# Mutating a minibinder against a CipC-like protein

The target is a CipC-like antibiotic response protein from Agaricomycetes.

Target sequence: MTFFQRNSEPATAWDTYQTTEHKSSLSHELIAAAAAFEGAKAYGKHVEEYGKPESHEKAREIFAAGAGAFIDHEIETRGLNALDKEKAKRQATKHFDDTYTF

Starting binder: QSKKEKLSKKERKEYRKLIEKMRDEALDLVEKLKKKGKISPEEADDIVEYVAAAVKLFKKENEEGAAEALRQLLSVAIKLYIILAQ

Predicted starting complex, target first:
């Protein structure tokens, strides 16, 4: 617990999830979480290669592109016809908006 | 329609695959941040223990454990990428 002692932003995201009644299937939650992780990874790779983006909106675009590419790949490979692609993308980018400080 | 029961065989495989992938990426990122001097070796060890604890939430292989493991691993990854971007 020492790692997050002085900033509890991850706990805030977790609390929001816990207190909200979710109507999404478990597949949407799985895909959105994975997509958010891939978006964060894409952002990190960009920073390593090109430095910090010039604006918050550019940073968000990089994250969203990575998350979106993951969702597109999962739909294509798993045949997830019922998955609301745009809803999953919005859920993934919300993680970025809620947690990422520019 | 919430599911608080055991996961199907296919669902368990999918969750395990994602959890292990997120674990591996988080651990790689911890090592990278330590190498760059952005976290101390002591902080890195603490994070590694935290990641291991998060993965263990899935050992029951049920829906609740899988969701909690993913939430905890995602939380770690976002924080680490914020540090990387500093």
């Amino acid at each position: 617990m020492t790692f997050f002692q002085r900033n509890s932003e991850p706990a805030t995201a977790w609390d929001t999830y816990q207190t909200t009644e979710h109507k999404s299937s478990l597949s949407h939650e799985l895909i959105a979480a994975a997509a958010a992780f891939e978006g964060a990874k894409a952002y990190g790779k960009h920073v390593e290669e090109y430095g910090k983006p010039e604006s918050h909106e550019k940073a968000r675009e990089i994250f969203a592109a990575g998350a979106g590419a993951f969702i597109d790949h999962e739909i294509e490979t798993r045949g997830l016809n019922a998955l609301d692609k745009e809803k999953a993308k919005r859920q993934a980018t919300k993680h970025f908006d809620d947690t990422y400080t520019f | 329609q919430s599911k608080k029961e055991k996961l199907s065989k296919k669902e368990r495989k999918e969750y395990r695959k994602l959890i292990e992938k997120m674990r591996d990426e988080a651990l790689d990122l911890v090592e990278k941040l330590k190498k760059k001097g952005k976290i101390s070796p002591e902080e890195a060890d603490d994070i590694v223990e935290y990641v291991a604890a998060a993965v263990k939430l899935f050992k029951k292989e049920n829906e609740e454990g899988a969701a909690e493991a993913l939430r905890q691993l995602l939380s770690v990854a976002i924080k680490l990428y914020i540090i990387l971007a500093q």

All structures and binding outcomes here come from computed models, not from measurements.

1. Honestly, the E25->I, K32->A mutant looks like a step backward in predicted binding. In the starting template, the binder's first helix forms salt bridges from E25 to target K41 and from K32 to target E48. Neither replacement carries a charge, which may explain why the mutant finds no reliable placement on the target.

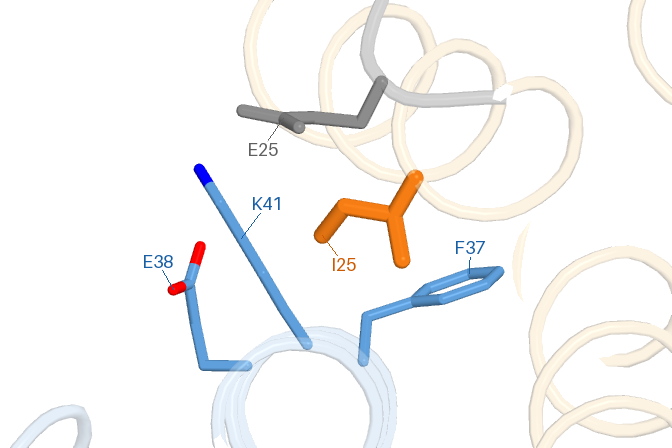
E25->I beside target F37, E38 and K41, with the old side chain gray, the new one orange and target residues blue. These views use one predicted model apiece and draw its polar contacts as dashes; the text counts only contacts that most of the models share.

2. Next come E14->Q and K32->E, which diminish predicted binding. Glutamine gives up the salt bridge from binder E14 to target R78, while the new E32 would face the like charge of target E48. Either could hurt, and the model cannot settle on a binding mode.

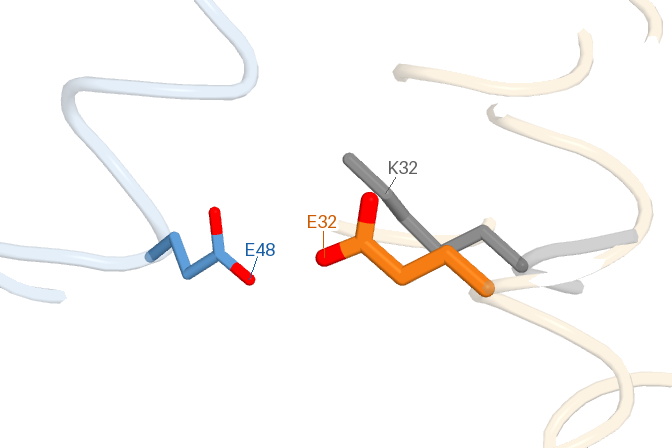
K32->E beside target E48.

3. With L18->M and Y50->L, the binder is predicted to bind about as strongly as the template. Methionine keeps leucine's hydrophobic contacts with target L30 and A34. On the second helix, position 50 trades target M1 for F4. The binder shifts, and its I47 and V76 lose target F3 and F4, suggesting that these N-terminal contacts are negotiable. The template stays.

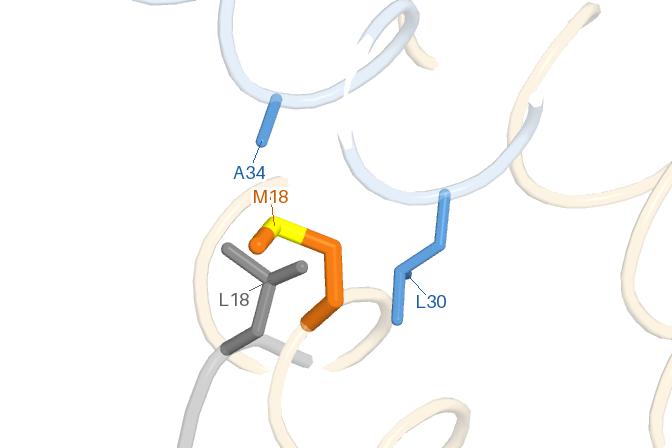
L18->M beside target L30 and A34.

4. The pairing of I47->K and L84->E probably makes a worse binder, and its modelled position is uncertain. Binder I47 rests against target F3, and L84, on the third helix, against target G44 and E48. Both mutations put charge into a nonpolar contact, and E84 might also repel target E48.

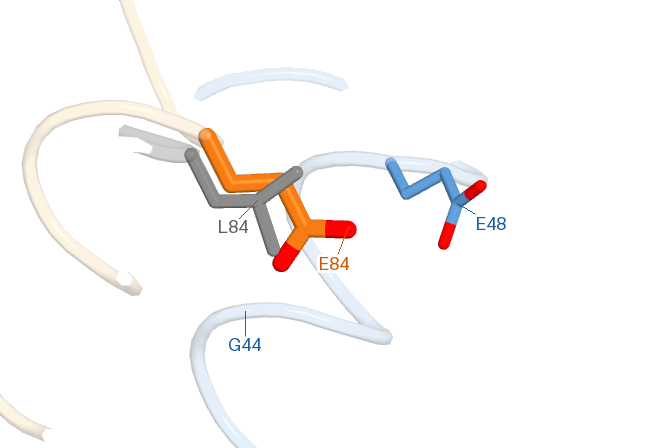
L84->E beside target G44 and E48.

5. The L80->V, Y81->D variant shows reduced predicted binding, with no dependable docking arrangement. Binder L80 has no consistent target contact, whereas Y81 lies across target A40, K41 and G44. Small residues like alanine and glycine leave room for a broad ring, so swapping it for a short, charged aspartate is the likelier problem.

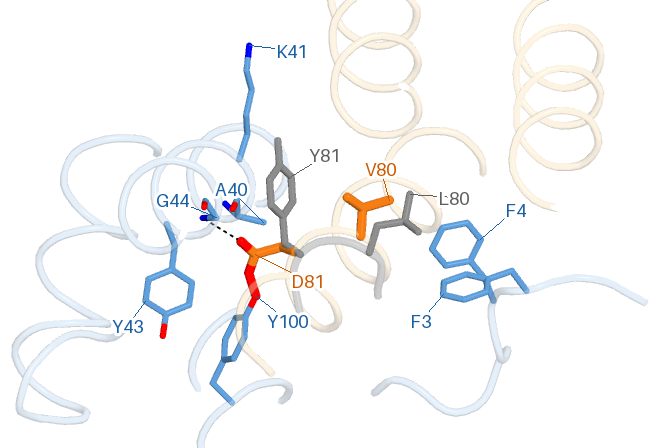
Y81->D and L80->V, with target residues including A40, K41, Y43 and G44.

6. The K32->I, Y81->E mutant looks like a setback in the model, which cannot place it convincingly. Glutamate reaches farther than aspartate but still lacks the flat face that binder Y81 offers target A40, K41 and G44. The salt bridge to target E48 is also removed, so the blame cannot be divided.

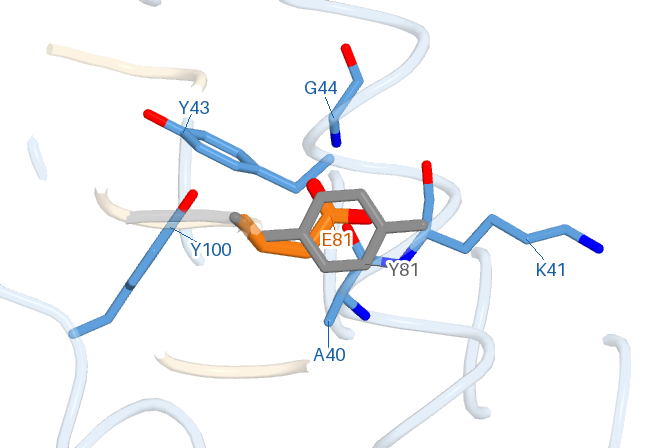
Y81->E laid onto the template's pose, near target A40, K41, Y43, G44 and Y100.

7. Here the mutations are L74->D and Y81->D, and predicted binding falls sharply. Binder L74 nestles among target A33, A36, F37 and H95, a largely nonpolar patch. Burying a carboxylate there would mean stripping away its water, probably compounding the loss of the Y81 ring. No trustworthy complex emerges.

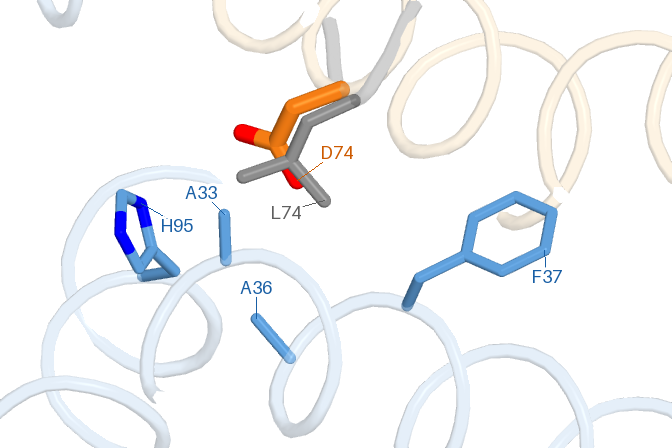
L74->D laid onto the template's pose, among target A33, A36, F37 and H95.

8. A binder carrying E14->N and K36->E is expected to bind more weakly than the template, and its orientation is unresolved. Asparagine cannot reproduce the salt bridge to target R78. Binder K36 only grazes target E48, but reversing its charge could add repulsion there.

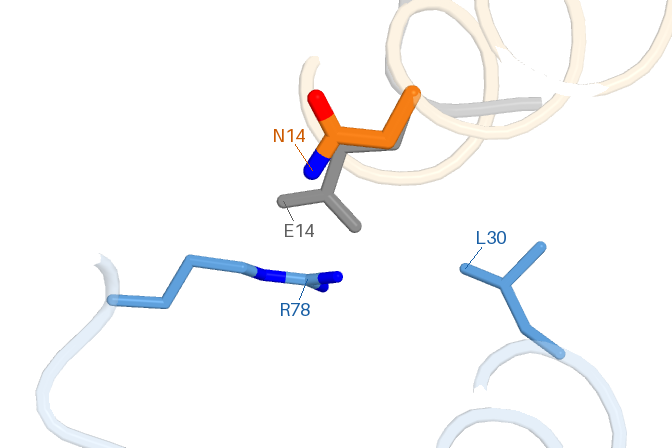
E14->N laid onto the template's pose, near target L30 and R78.

9. Combining E25->I with Y50->W probably gives a worse binder, again without a clear modelled placement. Isoleucine removes the charge pair with target K41, and tryptophan adds bulk where binder Y50 meets target M1. Two different mutants with E25->I have now slipped, which casts suspicion on it without isolating it.

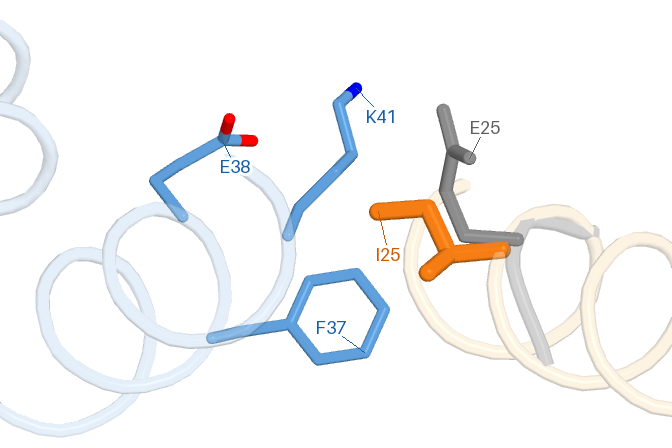
E25->I laid onto the template's pose, near target F37, E38 and K41.

10. The S75->H, A85->G variant shows improved predicted binding. Binder S75 touches target P10, but the longer histidine hydrogen-bonds to target H95 and leans on T99. G85 only brushes target Y43 and V47, where alanine made firmer contact. As the binder shifts, its M22 gains target A33 and its L84 loses G44. The histidine is a plausible source of the gain, though both mutations enter the new template together.

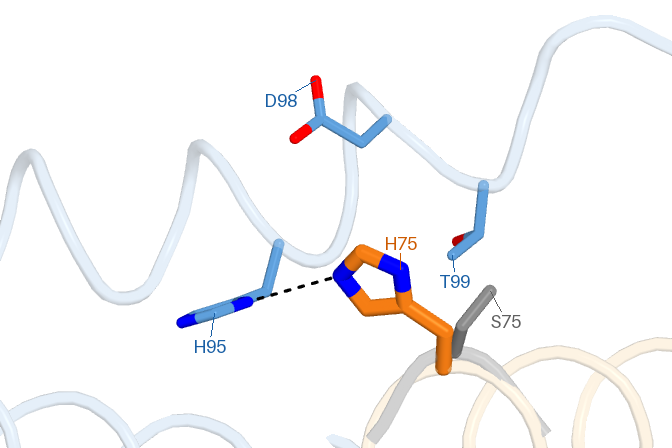
S75->H near target H95, D98 and T99, with the old binder laid onto the new pose.

11. The L74->A, A77->V mutant looks like an improvement in predicted binding. Alanine gives up leucine's contacts with target F37 and H95 and just skims A36, while valine, one turn along, keeps position 77 against F37. The binder resettles: its K79 hydrogen-bonds to the backbone of target F3, and its H75 leaves T99. Shrinking one side chain and enlarging its neighbor may fit the helices together better. It also suggests that aspartate's trouble at 74 was more charge than size. Both mutations join the template.

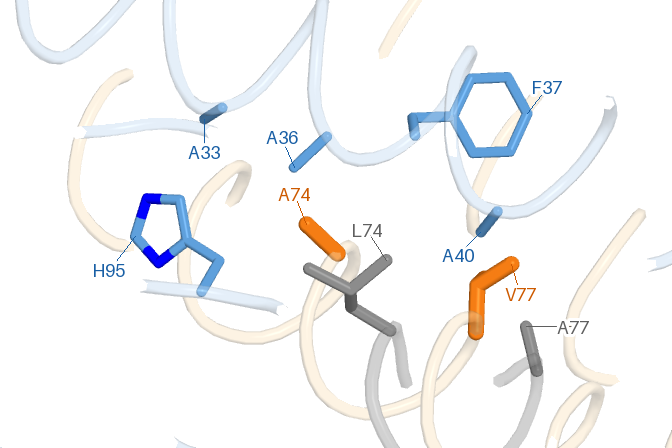
L74->A and A77->V among target A33, A36, F37, A40 and H95.

12. Now Y15->F and V76->A are examined, and predicted binding is essentially unaffected. Phenylalanine keeps a ring against target L30, so the hydroxyl seems dispensable. Alanine loosens the contact with target F4, and binder K79 loses its hydrogen bond to target F3, at no evident net cost. Neither mutation is kept.

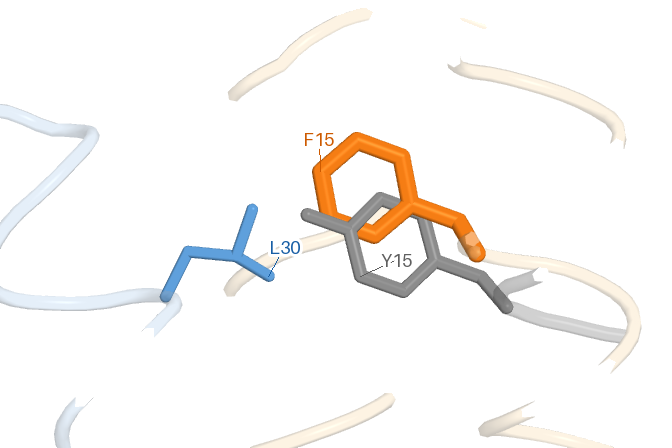
Y15->F beside target L30.

13. With L18->I and E25->L, the binder is predicted to bind more weakly than the template. Isoleucine, branched close to the backbone, loses leucine's contact with target A34. L25 keeps target F37 and adds K41. In the shifted complex, binder Y50 and A53 reach target P10, but binder K21 loses F37 and Y81 loses K41. E25 has no salt bridge in this template, so a poorer fit seems a better explanation than a lost charge pair.

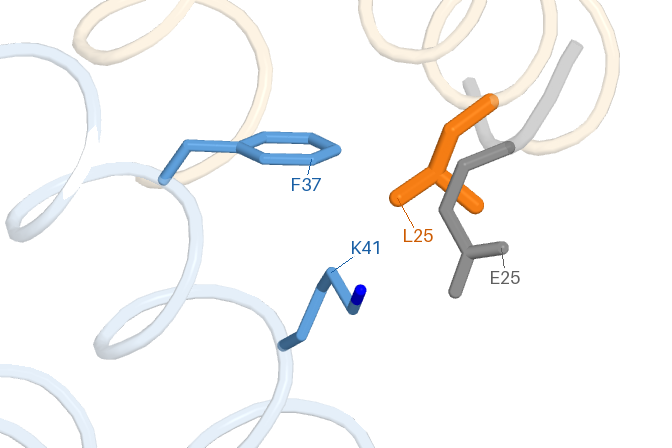
E25->L beside target F37 and K41.

14. E64->M with K79->L is probably a neutral change in the model. Binder position 64 touches target W14 with either side chain. L79 stays against target F3 and T99 but gives up F4 and the backbone hydrogen bond, a further hint that this bond matters little. The template is unchanged.

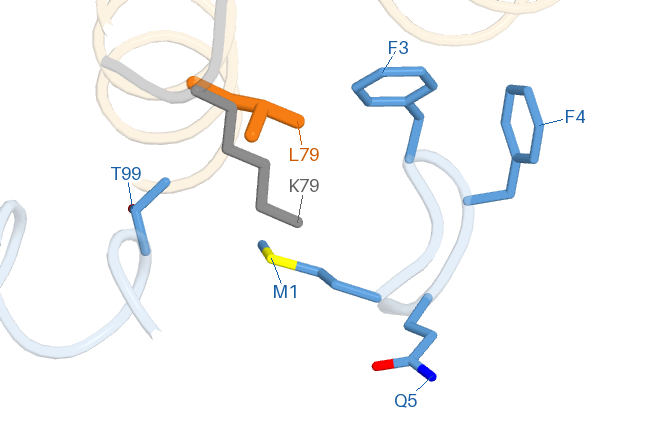
K79->L near target M1, F3, F4, Q5 and T99.

15. The D46->E, E61->G variant shows improved predicted binding. Binder position 46 loses its contact with target M1, and position 61, in a loop, has no lasting target contact before or after. Binder L18 picks up target A33, but the contacts do not really explain the gain. This mutant becomes the template.

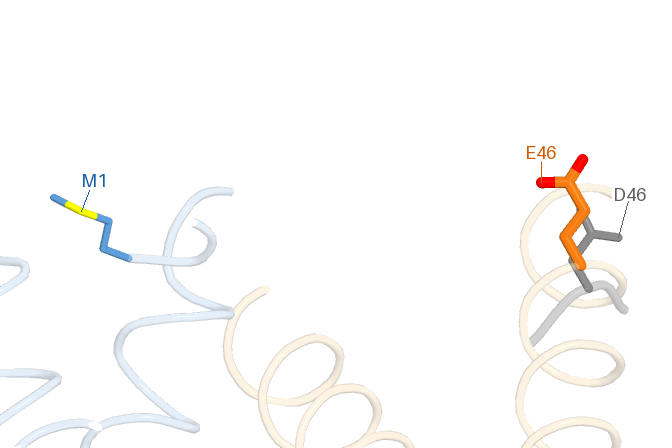
D46->E near target M1.

16. Honestly, the K32->L, H75->K mutant looks like a step down in predicted binding. Leucine drops the salt bridge to target E48. Lysine loses both the hydrogen bond and the ring contact with target H95, and only glances off T99. The binder shifts and its I82 gains target T99, apparently too little to compensate.

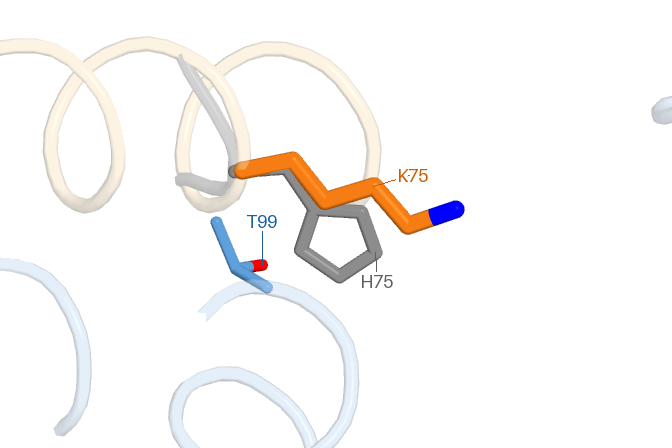
H75->K near target T99, with the old binder laid onto the new pose.

The best design is mutant 15, which carries D46->E, E61->G, L74->A, S75->H, A77->V and A85->G. It has a confidently modelled interface and is predicted to bind far better than the starting binder.

Final binder: QSKKEKLSKKERKEYRKLIEKMRDEALDLVEKLKKKGKISPEEADEIVEYVAAAVKLFKKGNEEGAAEALRQLAHVVIKLYIILGQ

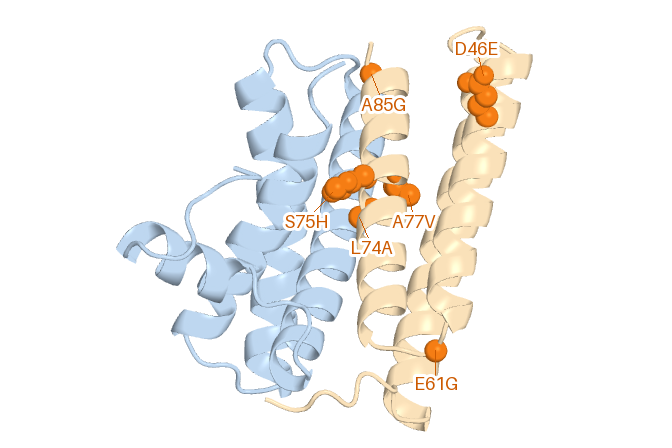
The final complex, with the target pale blue, the binder pale orange and the side chains that differ from the start as orange spheres.

So what does this target want? The predictions favor nonpolar side chains along its helical stretch from L26 to G44. Binder Y15, L18, M22 and L70 cover target L26, L30, A33 and A34, with phenylalanine tolerated at 15 and methionine at 18. Binder M22 and V77 meet target F37, and a small A74 works well alongside V77. The ring of binder Y81 spans target A40, K41 and G44. Binder I78 and I82, never mutated here, add hydrophobic contact with the target's C-terminal region, including F96, Y100 and F102.

Among polar contacts, the models favor histidine at binder 75 for target H95 and lysine at 32 for target E48, while binder R71 pairs with target E29. They argue against acidic residues at binder 74, 81 and 84, and against replacing E14, E25 or K32. Contacts with the target's N-terminus look expendable. Because every mutant changes two positions, each single-residue preference remains an inference.